The target is a TonB C-terminal domain-containing protein from Flavobacteriales.

Target sequence: MAVFLLNKNTQMKQFYLMLFFGLASVGINAQEIDRFPIYPGCERYMKDNQKLNGCLQERLATDLKLYTKDDSKKNAEAKPELVKISFVIDQKGVMKDFELIESESDVASKKLLKRLDELVKYNEKRNRKIEPASYRKRSVQFKVTYLGIQNV

Starting minibinder sequence: SKEKKIKNILKYRDEALDVVEKNFSKGKYAKAAKKIKKHLRKIKKDKSAKEIDKSLNKIESLIDKDMGDLDTKEKYKLRKLIYKIDHQLD

Co-folded model of the target and the binder:
Amino acid sequence: MAVFLLNKNTQMKQFYLMLFFGLASVGINAQEIDRFPIYPGCERYMKDNQKLNGCLQERLATDLKLYTKDDSKKNAEAKPELVKISFVIDQKGVMKDFELIESESDVASKKLLKRLDELVKYNEKRNRKIEPASYRKRSVQFKVTYLGIQNV
Amino acid sequence: SKEKKIKNILKYRDEALDVVEKNFSKGKYAKAAKKIKKHLRKIKKDKSAKEIDKSLNKIESLIDKDMGDLDTKEKYKLRKLIYKIDHQLD
């Protein structure tokens, strides 16, 4: 870990590790929140916001990896590239307002945004619903920052 | 072609049945595995896309809820096969 701080090539990976510890949501969400969103498959963590956030980040990464329709052609020399985005989970649990924050390339960012669109449609088709965040028993919107790895 | 898509669906179903049998049919997740295999077996040549979608919905729910505490890497191969079936349905 410390070695990566001395290498410019690993700055994005160090930032990713910080997001893994759940810091990504804290500085962005100005709304008061009792419970974070529950991404499909994270229901057992419903009483632990840090575990809800970690589970959301991990499951989103796994679900996005599942959708590799972009390889109609193989590319054995594809390289991993980092993409940082934000989006909102609204009061109905819908992911929207996708914004690119930072990307190692335009190809990587377009690939991630396309996969997010496909994931949203797949989850809707499979009735895999995000439970929205709550405050005082009311559903509230929640801003997510996501750091992804795209093989380009 | 429609015939090729049906053949692929049944191939991926059989691969998914094998994955479930080999990895989940004993131990903590045996009940979930039994339910998943039941819904996989409902995927047949004579089923409509809508009927197959219903089976996939049940399978995804079982993976998310009844296998929720299992490491996501352990479930990845099964979930990929379910996605491959979905992809054939257009």
């Amino acid at each position: 870990m410390a070695v990566f701080l001395l290498n410019k090539n690993t700055q994005m990976k160090q930032f990713y590790l910080m997001l893994f510890f759940g810091l990504a949501s804290v500085g962005i969400n100005a709304q008061e929140i009792d419970r974070f969103p529950i991404y499909p498959g994270c229901e057992r963590y419903m009483k632990d916001n840090q575990k809800l956030n970690g589970c959301l980040q991990e499951r989103l990464a796994t679900d996005l990896k599942l959708y590799t329709k972009d390889d109609s052609k193989k590319n054995a020399e594809a390289k991993p590239e980092l993409v940082k985005i934000s989006f909102v989970i609204d009061q109905k649990g819908v992911m929207k307002d996708f914004e690119l924050i930072e990307s190692e390339s335009d190809v990587a960012s377009k690939k991630l945004l396309k996969r997010l669109d496909e994931l949203v449609k797949y989850n809707e088709k499979r009735n895999r619903k995000i439970e929205p965040a709550s405050y005082r028993k009311r559903s509230v919107q929640f801003k997510v920052t996501y750091l992804g790895i795209q093989n380009v | 072609s429609k015939e090729k898509k049906i053949k692929n669906i049944l191939k991926y179903r059989d691969e998914a049945l094998d994955v479930v049998e080999k990895n989940f049919s004993k131990g903590k997740y045996a009940k979930a595995a039994k339910k998943i295999k039941k819904h996989l077996r409902k995927i047949k040549k004579d089923k409509s896309a809508k009927e197959i979608d219903k089976s996939l919905n049940k399978i995804e729910s079982l993976i998310d809820k009844d296998m929720g505490d299992l490491d996501t890497k352990e479930k990845y191969k099964l979930r990929k096969l379910i996605y491959k079936i979905d992809h054939q349905l257009d």

All structures and binding outcomes here are computational predictions, and none has been measured.

Round 1 makes the replacement L56→M in helix 3 of the binder; relative to the starting design, predicted binding improves. Leucine rests against target R126, and methionine does the same. Its more flexible chain may fit the arginine better, although the contacts do not clearly explain the gain. This variant becomes the reference, the best design so far, on which the next replacement is made and against which it is judged.

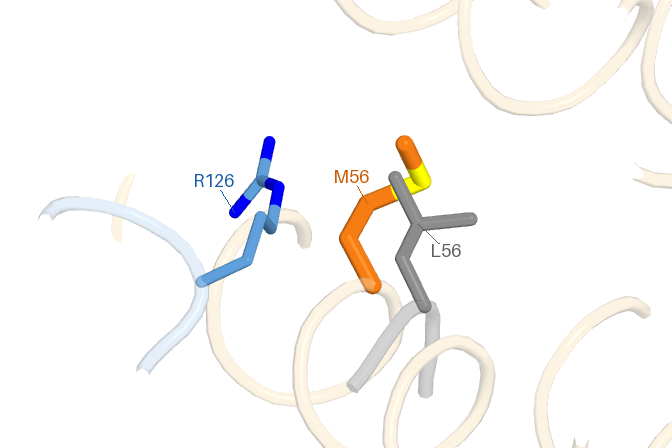
L56→M beside target R126, with the old side chain in gray, the new one in orange and the target in blue. The close-ups each come from a single predicted structure, whose polar contacts are dashed; the description keeps to bonds found in a majority of the models.

Round 2 tries N57→Y in helix 3, which, according to the prediction, makes the binder much worse at holding the target. Asparagine hydrogen-bonds to target R126. Tyrosine lies against target R126 and N127 but lacks that bond, and binder D53 and E60 also lose contacts with the arginine. Added bulk seems a poor exchange for a well-placed amide, and N57 stays.

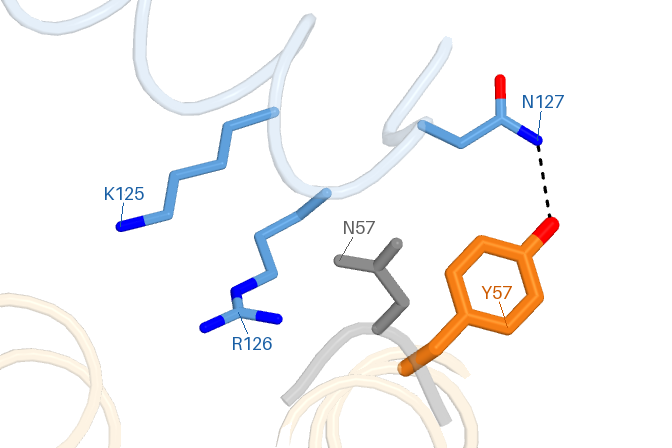
N57→Y with target K125, R126 and N127.

In round 3, the D64→V variant shows reduced predicted binding to the target. This helix 3 aspartate touches target P40 and forms a salt bridge with target R128. Valine still reaches the proline but has no charge to offer the arginine, which probably accounts for the decline. The reference keeps D64.

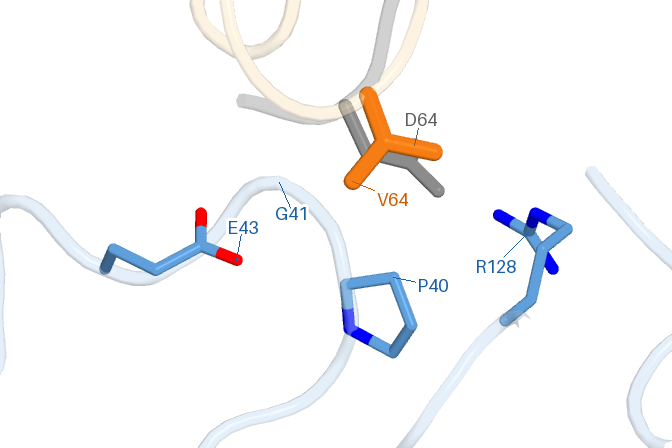
D64→V with target P40, G41, E43 and R128.

The L89→E replacement of round 4 is predicted to compromise affinity severely. Leucine, near the end of helix 4, only grazes target K125 and R126, yet the glutamate variant cannot be placed reliably on the target. Such slight contacts do not explain the result; the leucine may instead support the binder's own fold. It is retained.

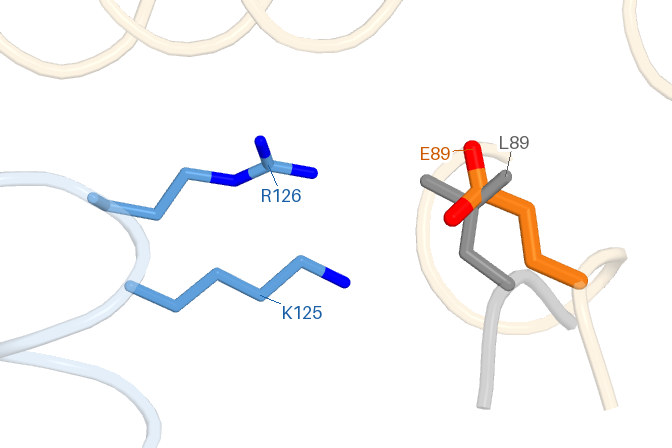
L89→E with target K125 and R126.

Round 5 makes D86→E in helix 4; relative to the reference, predicted binding deteriorates sharply. On the target, the aspartate hydrogen-bonds to Y67, touches Y122 and forms salt bridges with K125 and R126. With glutamate, no dependable bound arrangement emerges. Since the charge is unchanged, the extra methylene group is the likely difficulty, and the replacement is dropped.

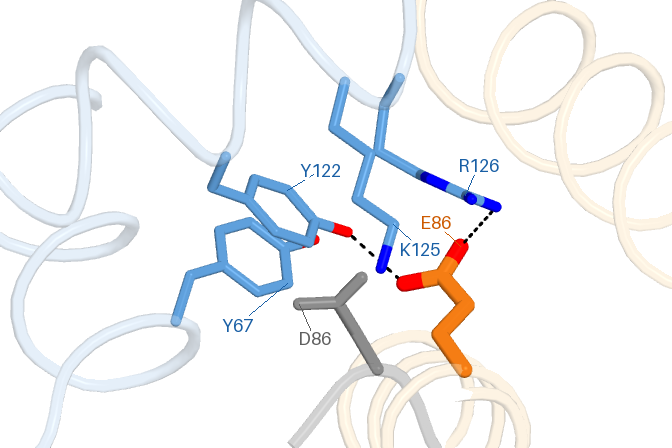
D86→E with target Y67, Y122, K125 and R126.

Round 6 combines D53→R and E60→N in helix 3, and the prediction makes the binder far worse at holding the target. Binder D53 pairs with target R126, while binder E60 hydrogen-bonds to target Y122 and pairs with target R128. The variant, which has no convincing docked position, removes both acids and adds a positive charge near these arginines. Lost charge complementarity is plausible, but neither replacement can be blamed alone. Both are discarded.

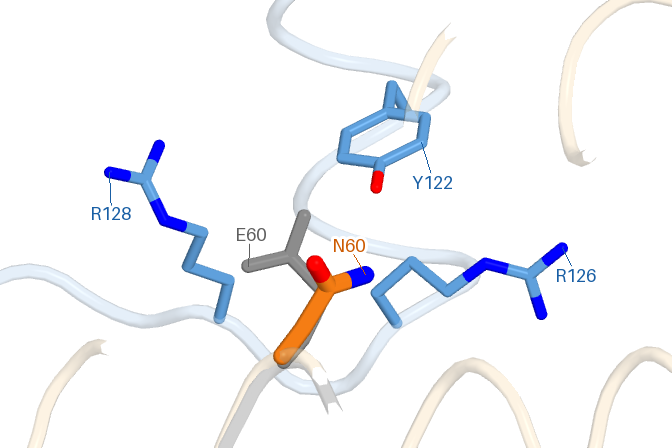
E60→N, with the variant laid onto the earlier design's pose beside target Y122, R126 and R128.

In round 7, the variant carrying L62→I and Y76→E shows improved predicted binding. Position 62, in helix 3, makes no lasting target contact with either side chain. In helix 4, Y76 lies against target T62 and L66, whereas glutamate keeps the leucine contact and adds a salt bridge to target K65. Binder E60 and R79 also gain hydrogen bonds to target Y67, as binder D86 loses its own. The new salt bridge is an attractive explanation, though this round cannot separate the two replacements. Both enter the reference.

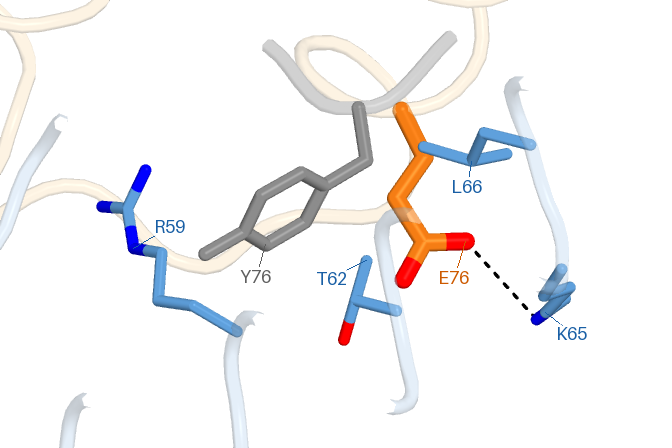
Y76→E with target R59, T62, K65 and L66.

The paired helix 4 replacements of round 8, E76→M and R79→M, greatly compromise computed affinity. In the reference, E76 pairs with target K65, and R79 pairs with target D63 while hydrogen-bonding to target Y67. Methionines cannot reproduce these polar links, and the modelled complex becomes uncertain. Any relief of repulsion from target R59 and R128 apparently fails to compensate. Each replacement's share is unknown, and neither is kept.

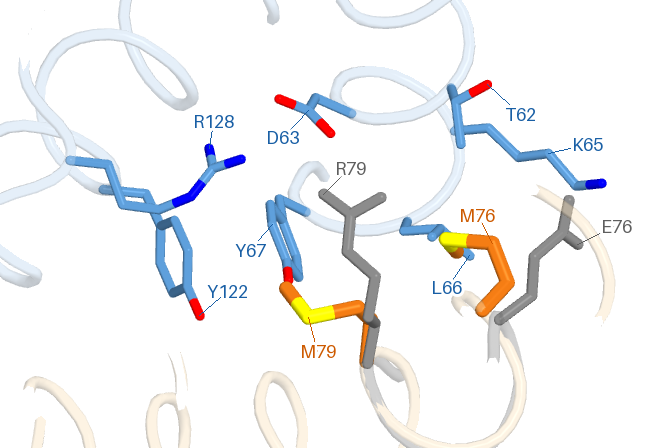
E76→M and R79→M, with the variant laid onto the earlier design's pose beside target residues including D63, K65, L66 and Y67.

Round 9 introduces D86→P; relative to the reference, predicted binding deteriorates greatly. The aspartate touches target Y122 and pairs with target K125 and R126, whereas the proline variant finds no reliable placement. Proline lacks the backbone amide hydrogen that a helix uses for bonding, so distortion of helix 4 is a reasonable inference. The reference is unchanged.

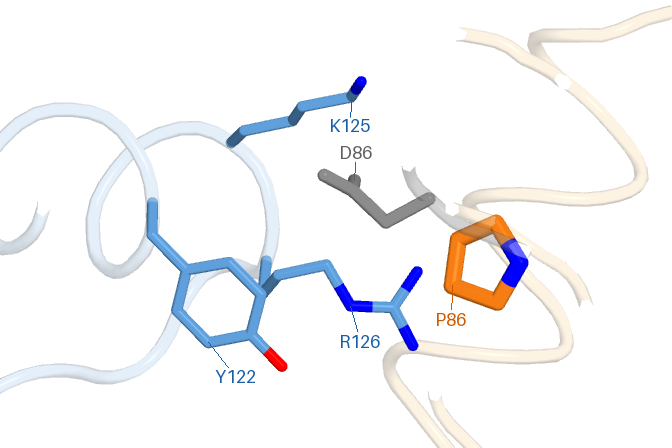
D86→P with target Y122, K125 and R126.

Round 10 joins E60→L with the loop replacement D69→K, and according to the prediction the binder holds the target far less well. Position 69 touches target R44 before and after, though it now carries the same charge as that arginine. Leucine at 60 keeps contact with target R126 but gives up the hydrogen bonds to target Y67 and Y122 and the salt bridge to target R128. Either change could contribute, and both are set aside.

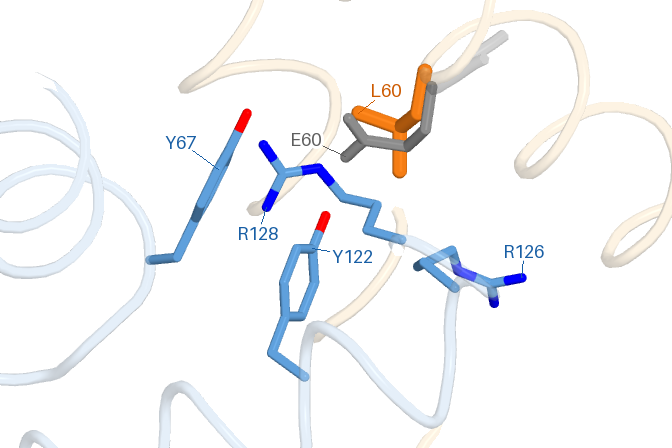
E60→L with target Y67, Y122, R126 and R128.

In round 11, the D86→S variant shows improved binding in the model. Serine gives up the salt bridges to target K125 and R126, but it still touches target Y122 and makes a backbone hydrogen bond to K125. Meanwhile, binder D90 takes over the pairing with that lysine. Taken with the glutamate and proline results, this suggests that position 86 needs a small residue with an ordinary backbone more than it needs a charge. S86 joins the reference.

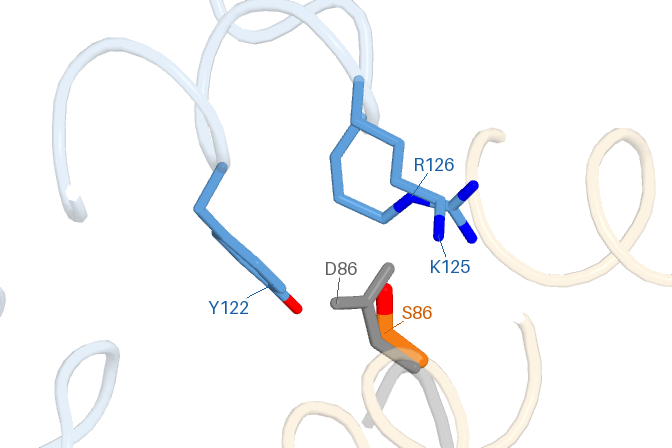
D86→S with target Y122, K125 and R126.

The E60→R replacement of round 12 is expected to compromise affinity heavily. Glutamate sits among target Y67, Y122, R126 and R128, bonding to the tyrosines and pairing with R128. Arginine would bring a longer, positive side chain into this already positive site, and the variant yields no trustworthy complex. This single replacement supports the importance of E60 that rounds 6 and 10 could only suggest, and the glutamate stays.

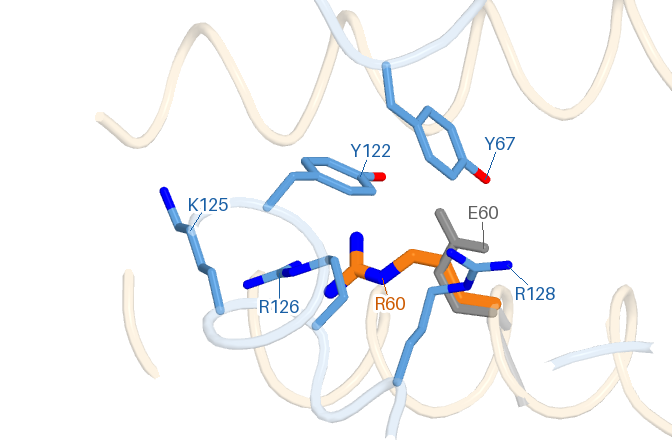
E60→R, with the variant laid onto the earlier design's pose beside target Y67, Y122, K125, R126 and R128.

Round 13 makes E76→L; relative to the reference, predicted binding falls steeply. Leucine preserves the contact with target L66 but loses the salt bridge to target K65, and new contacts between binder D69 and target Y45 do not rescue the design. With position 76 now changed alone, the result suggests that its charge matters beyond simple packing. E76 is retained.

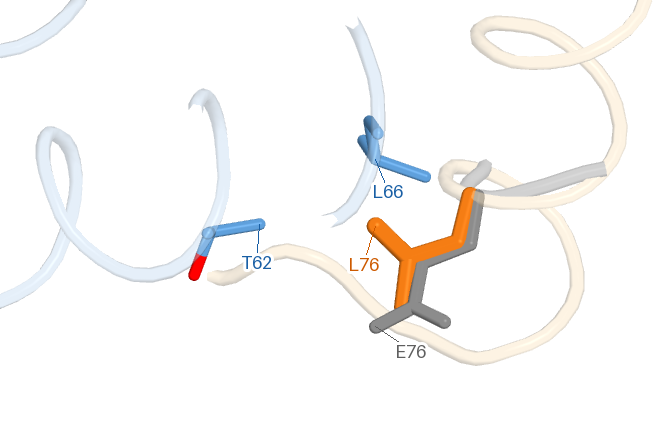
E76→L, with the old binder laid onto the new pose beside target T62 and L66.

Round 14 tests N57→Q, which is predicted to leave the binder much worse at holding the target. Glutamine still touches target R126 but no longer hydrogen-bonds to it, and binder E60 loses its packing against target R128. The amide is the same, only one carbon farther out. As with tyrosine, the longer side chain appears to miss the geometry that asparagine provides, so N57 remains.

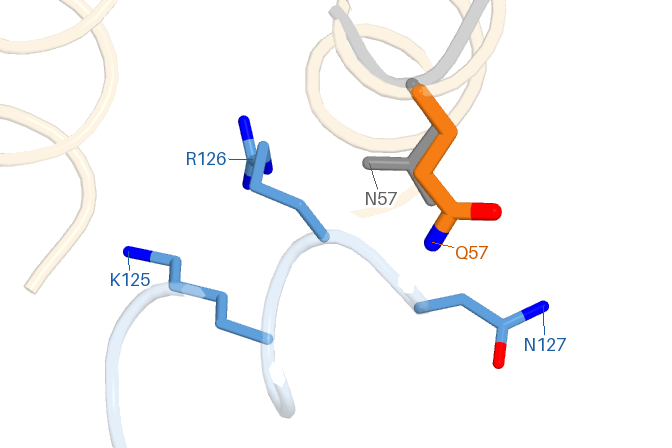
N57→Q with target K125, R126 and N127.

In round 15, the D90→Y variant shows greatly reduced predicted binding. The aspartate, at the binder's C terminus, forms a salt bridge with target K125, whereas tyrosine merely leans on it. Binder D53 picks up a pairing with that lysine, but binder K80 and Y83 lose packing against target L66 and T68, respectively. The terminal acid may help keep helix 4 seated, and it is kept.

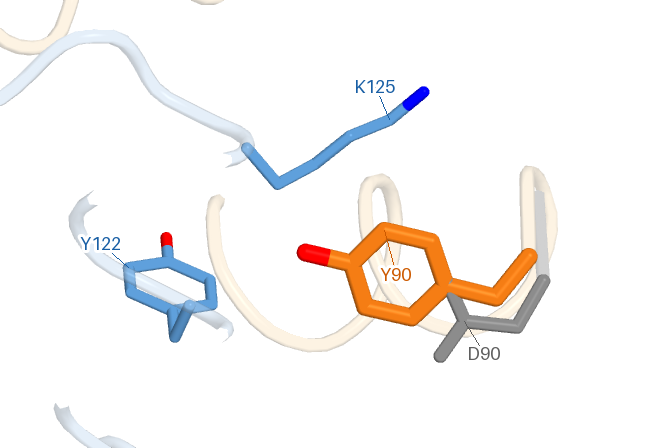
D90→Y with target Y122 and K125.

The K80→M replacement of round 16 compromises predicted affinity. This helix 4 lysine lies against target L66 and hydrogen-bonds to its backbone. Methionine mimics the nonpolar stem and preserves the packing, but it has no amino group to donate the bond, which probably explains the loss. The reference keeps K80.

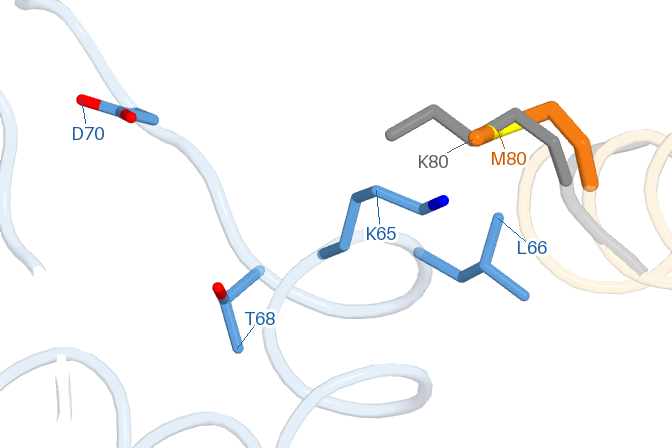
K80→M with target K65, L66, T68 and D70.

Round 17 makes E76→W; relative to the reference, predicted binding deteriorates severely. Glutamate pairs with target K65 and touches target L66, while the tryptophan variant cannot be positioned with confidence. Like leucine and methionine, tryptophan lacks the negative charge, and its bulk may add to the difficulty. It is not carried forward.

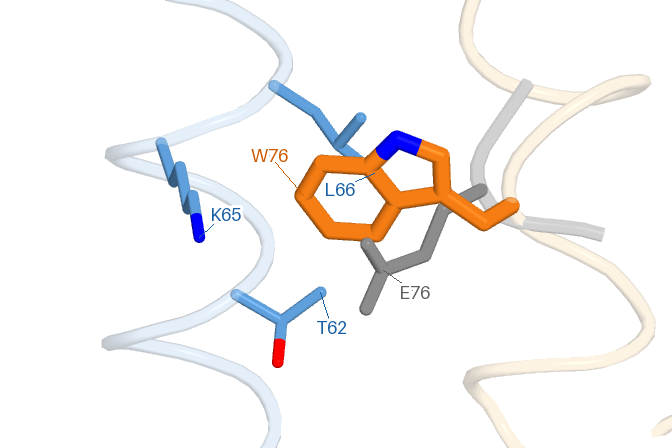
E76→W with target T62, K65 and L66.

The best design overall is the reference established in round 11, which carries L56→M, L62→I, Y76→E and D86→S. Its predicted binding is far better than that of the starting design, and its interface is modelled with confidence.

Final sequence: SKEKKIKNILKYRDEALDVVEKNFSKGKYAKAAKKIKKHLRKIKKDKSAKEIDKSMNKIESIIDKDMGDLDTKEKEKLRKLIYKISHQLD

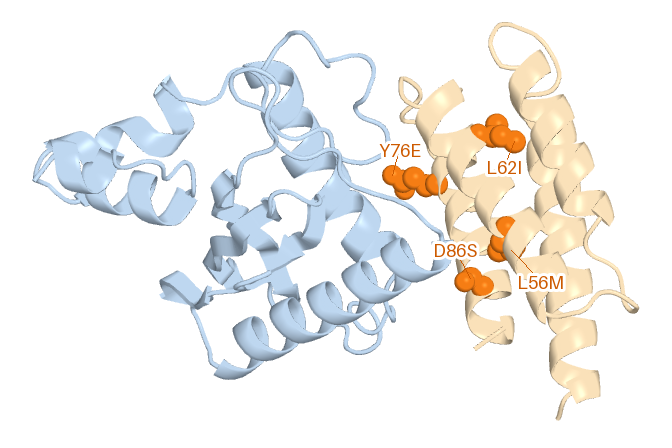
The whole final complex, with the target in pale blue, the binder in pale orange and the side chains that differ from the start as orange spheres.

Against this target, the predictions favor a binder that meets a surface rich in arginine and lysine with precisely placed acids and hydrogen-bonding groups. On helix 3, they favor glutamate at 60 to engage target Y67, Y122 and R128, with aspartate at 64 also pairing with R128. Around target R126, the preferred design has aspartate at 53, flexible methionine at 56 and the short amide of asparagine at 57.

Along helix 4 and the terminus, the predictions favor glutamate at 76 for target K65, lysine at 80 for the backbone of target L66, a small serine at 86, and aspartate at 90 for target K125. Binder R79 pairs with target D63, and binder Y83 rests on target Y67, T68 and Y122, although neither is tested alone. Binder L89 is worth keeping despite its slight contact.

The changes to avoid, by these predictions, are nonpolar or aromatic side chains in place of the polar links, positive charge at 60, proline at 86, and longer side chains at 57 or 86, where even one added methylene group carries a large predicted cost.